# Side-chain substitutions in a minibinder against a HEAT repeat protein

A surface that mixes aromatic and aliphatic side chains with charges of both signs is a demanding one to match. A binder has to cover the nonpolar patches while giving the neighboring acids and bases partners to replace the water it displaces. This was the problem posed by a site of helices and loops on a HEAT repeat domain-containing protein from Pseudomonadota.

Target sequence: EVRRAATGALGLASGAEVLPALRQALRDPAWQVREEAATTLGKVGHSDAGPALVEALSDDYWQVRLRATRSLGRLRFVPALDALVDTLGHRISNLRKEAALALGELNDRGAMAALQAAQDDGDPEVRKAVRIALSQLQ

Starting minibinder, 67 residues: SRTVREVIGDETIAFLATKVREVAQDGDDPKPVPTSAEGIVRFYLSYVATDDDDRARYARLYREARQ

Co-folded model of the target and the binder:
């Protein structure tokens, strides 16, 4: 808990100097710290965080994967496009939903075919997120 | 006193159960899938809920059912 709170507090700092500490937190043995690091990296807003967030998409804990997905969209980190398309096929519906929203935020037409295929997702929240993303890509 | 199912509702419990099942079966070390309303809500709060408002809502309703 203490390390998780300290990781979140780094998001209040300005400048790229917090990136090394946040990358270190993404390797913490506690998944809660890794989850907070993934969230905080998106809030700090530096594109240098993108590669670490893509690596976090393979975390053992789906909550860490979720935060990484959300943060990649927030950063508009276009190099994550293929990884986010893969997440659009995930078994966990909340991850599929967040991947669709993130792909819309990237605003890269390379996601068009994958989003179109996802329009028939079985989960209504995923279908809504896909429709939102498609409208953003126009 | 009222049961968890009575306070939260059958449709909501079924919704939570679908999300719980997805998470319980994720990864290399699947967890047992809870079958009771209490178990479903506890699992949801521990492993599934992703935001503080959602977590607080179901924790409050769960406590009300215990009164």

All structures and changes in binding described here were computed, and none was tested by experiment.

In the starting model, the binder's second helix placed K19 by target S93 and D123, E22 by target I92 and S93, and V23 against target W62. From the binder's loops, D26 paired with target R65, and T50 lay against target W62 and L66. Each round was built on the running best and compared with it.

## Round 1: D26W

D26W left predicted affinity about unchanged. The loop aspartate had formed a salt bridge with target R65 and rested against I92, whereas tryptophan leaned on target R91. The binder shifted, bringing its F15 and K19 to target E125 and its D28 to target Y61, which may have offset the losses. The starting design remained the running best.

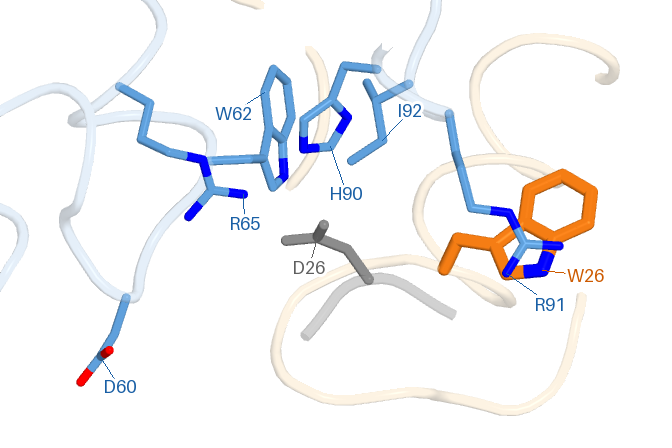
D26W near target R65, R91 and I92, with the old side chain in gray, the new one in orange and target residues in blue. Throughout, dashed lines are the polar contacts of just the one model drawn; some don't hold up in repeat predictions, and the text doesn't count them.

## Round 2: K19I and D26E

With K19I and D26E together, predicted affinity decreased sharply. Binder K19 had hydrogen-bonded to target S93 and paired with D123, while binder D26 had paired with target R65. The variant could not be placed reliably on the target. Isoleucine cannot make lysine's polar bonds, and glutamate holds its charge farther out than aspartate, so either could have been responsible. Neither was kept.

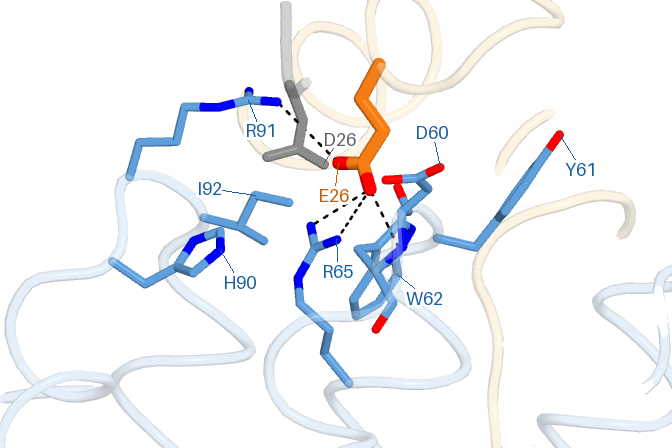
D26E among target W62, R65, R91 and I92.

## Round 3: F15Y and D54Q

Predicted affinity increased with F15Y and D54Q. On the binder's second helix, F15 had lacked a stable partner, but tyrosine hydrogen-bonded to target D123 and lay against D123 and P124. Position 54, on the fourth helix, made no lasting contact before or after. The contacts pointed toward the added hydroxyl, although the substitutions were not tested separately. Both entered the running best.

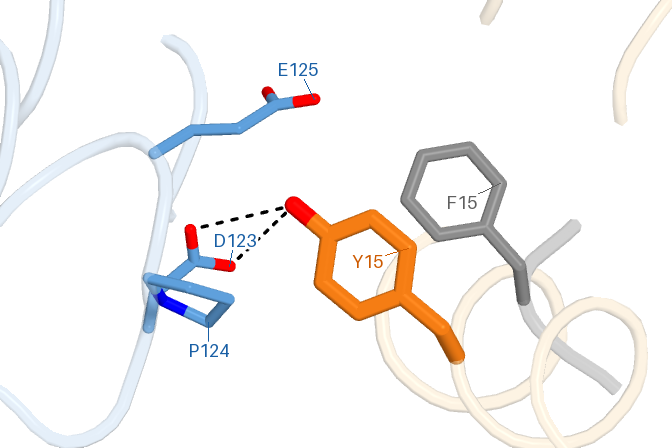
F15Y beside target D123, P124 and E125.

## Round 4: E22I

E22I caused a large decrease in predicted affinity. The glutamate had fitted against target I92 and S93, hydrogen-bonding to both the backbone and side chain of S93. With isoleucine, no dependable binding arrangement emerged, plausibly because a branched hydrocarbon cannot satisfy those polar groups. E22 stayed.

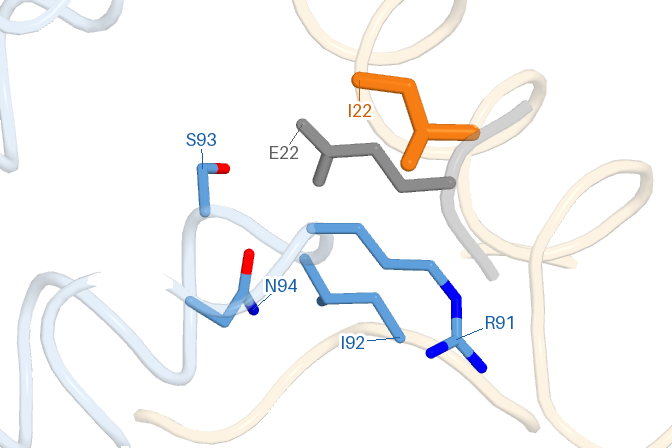
E22I next to target R91, I92, S93 and N94.

## Round 5: D28P

D28P increased predicted affinity greatly. The aspartate in this binder loop had sat close to target D60, placing negative charges side by side. Proline instead nestled against target D60 and Y61, and binder D26 gained contact with target R91. Relief of repulsion probably helped, as may a stiffer loop. The variant became the running best.

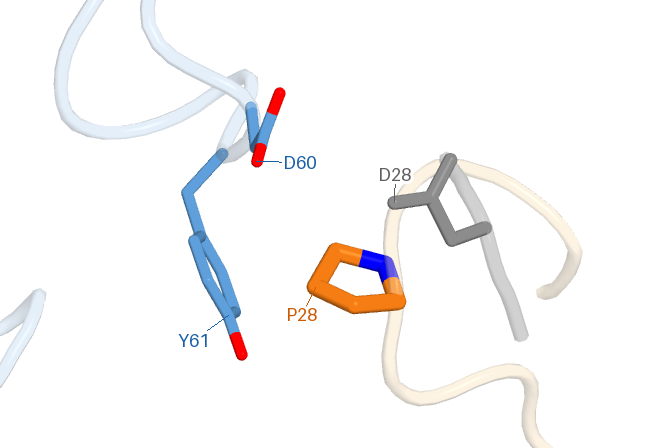
D28P alongside target D60 and Y61.

## Round 6: D29F and V48A

Combining D29F with V48A decreased predicted affinity steeply. Loop residue D29 had only grazed target Y61, and phenylalanine made fuller contact with Y61 and W62. On the binder's third helix, V48 had made a backbone hydrogen bond to target N94, while alanine merely brushed W62 and N94. Binder Y15 also lost its hold on target D123 and P124. The new aromatic contact apparently did not cover these losses, though the cost could not be assigned to either substitution. Both were dropped.

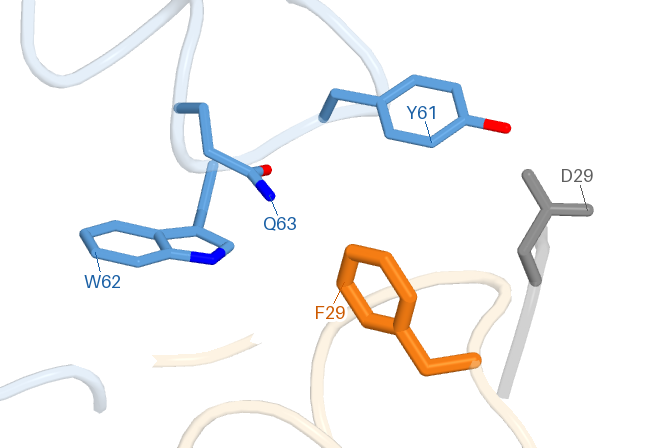
D29F near target Y61, W62 and Q63.

## Round 7: E22H and P28W

E22H and P28W together brought a large decrease in predicted affinity. Binder E22 had bonded to target S93 and binder P28 had fitted against target D60 and Y61, but the variant's position was too uncertain to assign new contacts. Either bulky ring might have disturbed the fit. The running best stood.

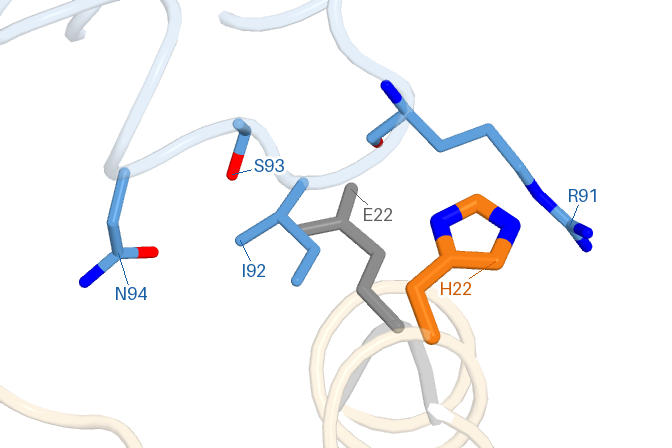
E22H with target R91, I92, S93 and N94.

## Round 8: D26H

Predicted affinity decreased sharply with D26H. In the running best, D26 formed salt bridges with target R65 and R91 and touched I92. Histidine kept only a contact with R91, and farther away binder K19 lost its links to target N94 and E125. A mostly neutral ring was probably a poor replacement for an acid between arginines, and it lacked the compensating contacts seen with tryptophan in round 1. D26 was retained.

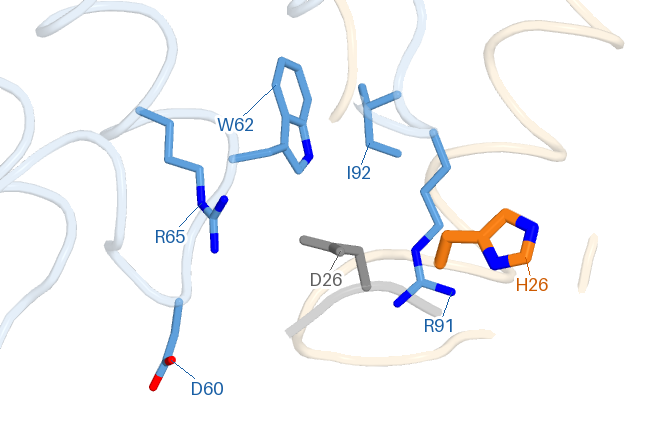
D26H amid target R65, R91 and I92.

## Round 9: T50Y

T50Y increased predicted affinity. Threonine, in the loop after the binder's third helix, had contacted target W62 and L66. Tyrosine lay along target L66, N94 and E98, with a hydrogen bond to E98 and a backbone hydrogen bond to R67. Binder Q54 gained a hydrogen bond to target N94, and binder D51 paired with target K97, although it also approached the like-charged E98. A long ring with a polar tip seemed to suit this mixed patch, and Y50 joined the running best.

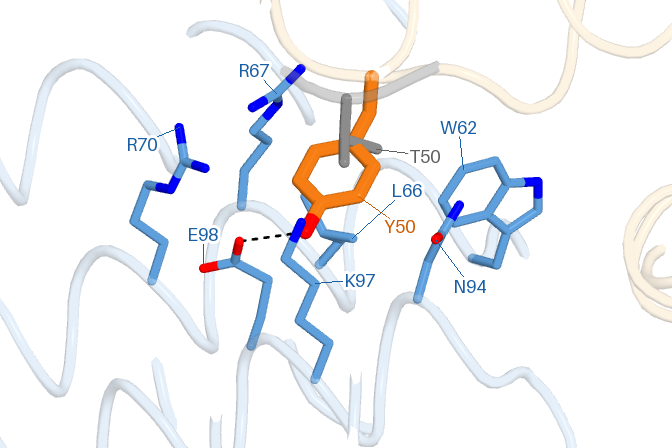
T50Y among target L66, R67, N94, K97 and E98.

## Round 10: P28Y

With P28Y, predicted affinity decreased. Tyrosine still touched target D60 but lost proline's contact with Y61. Salt bridges were also rearranged: binder D26 lost target R91, binder D51 exchanged target K97 for R70, and binder K19 gained target E125. The result suggested that proline's shape mattered beyond its lack of charge, and P28 stayed.

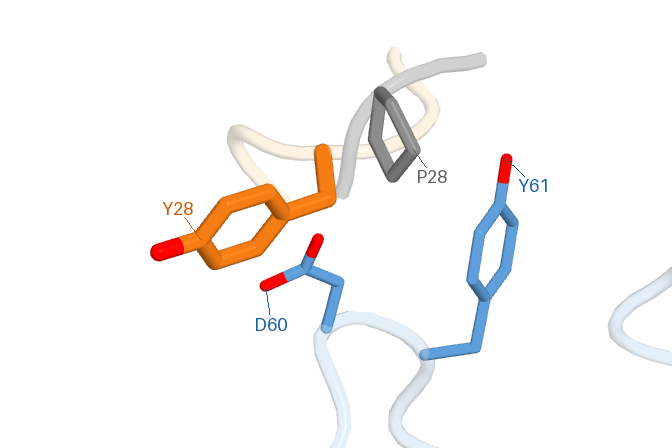
P28Y beside target D60 and Y61.

## Round 11: D26Y

D26Y led to a decrease in predicted affinity. Tyrosine rested on target R91 without the aspartate's salt bridges to R65 and R91, and binder P28 lost contact with target D60. Binder Y15 gained a hydrogen bond to target E125, apparently too little to compensate. The substitution was not carried forward.

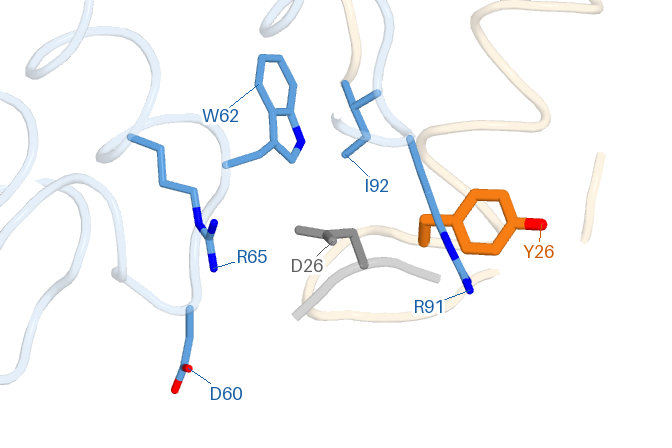
D26Y near target D60, R65, R91 and I92.

## Round 12: E22Q

Predicted affinity held roughly steady with E22Q. Glutamine preserved the hydrogen bonds to target S93, the backbone hydrogen bond to R91 and the contact with I92. This implied that shape and hydrogen bonding mattered more here than negative charge. The running best kept E22.

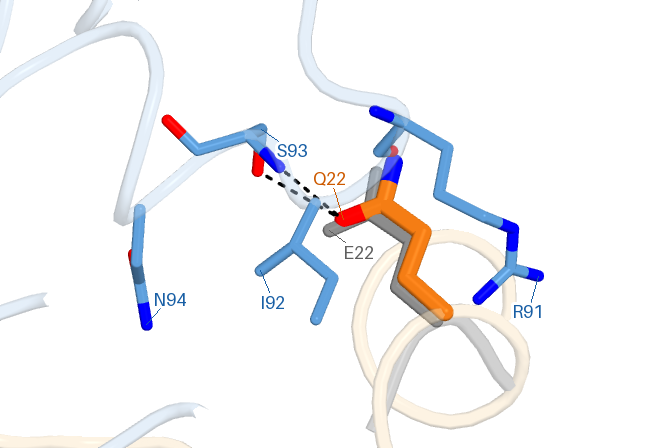
E22Q alongside target R91, I92 and S93.

## Round 13: Y50D and Q54D

The pair Y50D and Q54D decreased predicted affinity. Binder D50 hydrogen-bonded to target N94 and paired with K97, but it gave up the ring's contact with L66 and put a negative charge near E98. Binder D54 lost the glutamine's hydrogen bonds to target N94 and E125, and binder D51 lost target K97. Extra acids may have been poorly suited to a region bearing glutamates, though their separate effects were unresolved. Both were discarded.

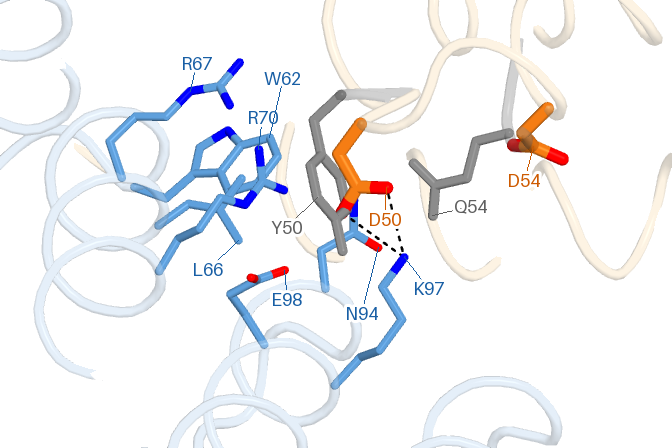
Y50D and Q54D with target L66, N94, K97 and E98.

## Round 14: E22K

A steep decrease in predicted affinity followed E22K. Glutamate could accept hydrogen bonds from target S93, whereas the lysine side chain can only donate them and would bring positive charge toward target R91. This explanation remained tentative because the variant yielded no trustworthy bound structure. The running best was unchanged.

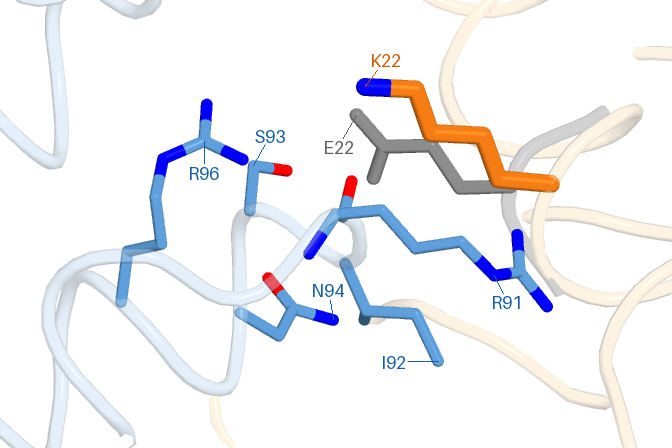
E22K laid onto the earlier design's pose, near target R91, S93 and R96.

## Round 15: Y50L

Y50L decreased predicted affinity. Leucine maintained contact with target L66 and N94 but lost the hydrogen bonds to E98 and R67. Binder D51 also parted from target K97, and binder Q54 lost its bond to target N94. Nonpolar contact alone seemed unable to replace tyrosine's reach and polarity, so Y50 remained.

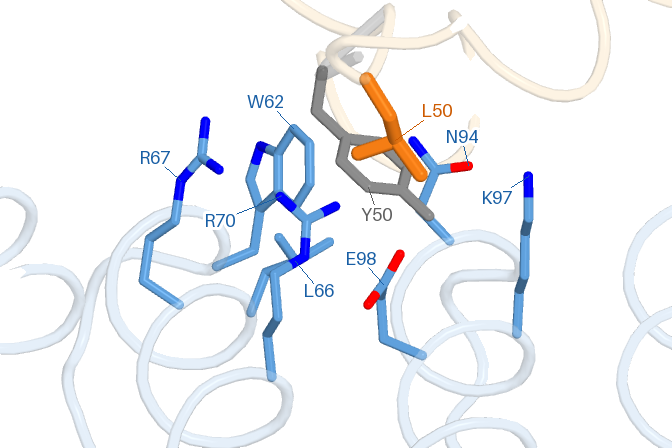
Y50L amid target L66, R67, N94 and E98.

## Round 16: E22D and D29L

E22D with D29L made little difference to predicted affinity. The shorter acid at binder position 22 gave up the hydrogen bonds to target S93 and formed a salt bridge with R91, while binder D26 lost its own bridge to that arginine. Leucine at binder position 29 only skimmed target Y61, as aspartate had. Gains and losses may have balanced, and neither substitution was adopted.

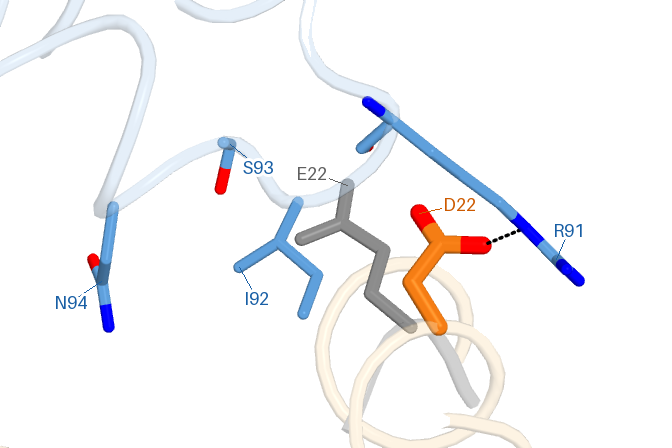
E22D next to target R91, I92 and S93.

## Round 17: D26P and Y50F

Predicted affinity decreased with D26P and Y50F. Proline touched target R91 but could not reproduce the salt bridges to R65 and R91. Phenylalanine lay against target L66, R70, N94 and E98 without tyrosine's hydrogen bonds. Each substitution removed polar interactions, so either or both could have contributed. Neither was kept.

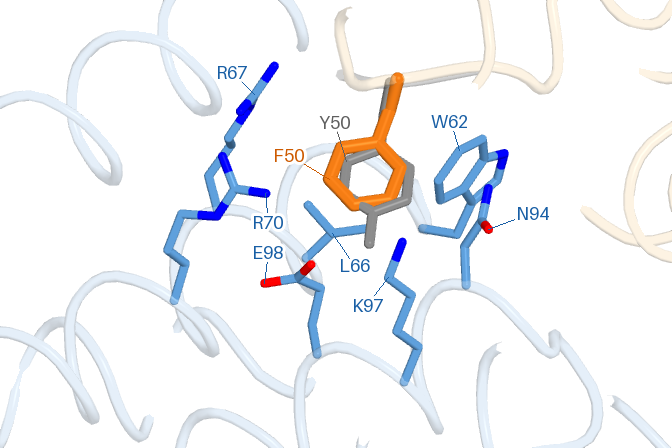
Y50F among target L66, R70, N94 and E98.

## The final design: F15Y, D28P, T50Y and D54Q

The best design overall was the variant from round 9. Its predicted affinity was far above that of the start, and its interface was modeled with confidence.

Final sequence: SRTVREVIGDETIAYLATKVREVAQDGPDPKPVPTSAEGIVRFYLSYVAYDDDQRARYARLYREARQ

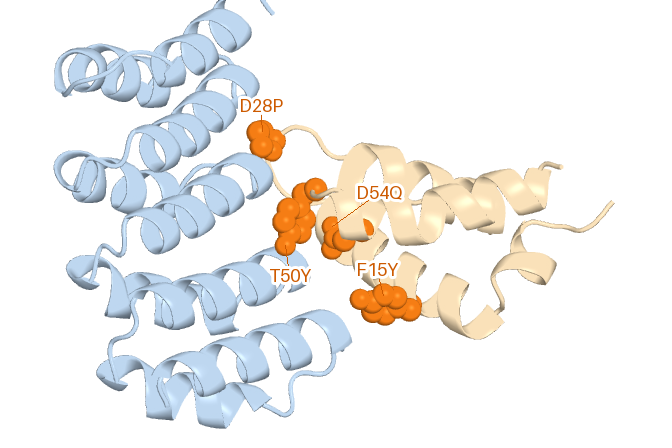
The whole final complex, with the target in pale blue, the binder in pale orange and side chains that differ from the start as orange spheres.

## What this target wants from a binder

Along the binder's second helix, the predictions favored polar side chains around a nonpolar contact between binder V23 and target W62. Position 22 did about equally well with glutamate or glutamine bonding to target S93, and aspartate was tolerated alongside D29L. Binder Y15 and K19 converged on target D123, although neither position was changed alone.

In the loops, the models preferred aspartate at binder position 26 to meet target R65 and R91, proline at 28 against target D60 and Y61, and tyrosine at 50 to span target L66 and E98. Binder D51 added a salt bridge to target K97, and binder Q54 and R57 engaged target E125, though their individual worth was not isolated.

The predictions argued against isoleucine or lysine at binder position 22, an acid or tyrosine in place of P28, and leucine in place of Y50. Rings at position 26 at best broke even, and then only with a shifted pose. Overall, they favored added bulk where it also supplied a hydrogen bond, and generally disfavored it where it displaced a polar partnership.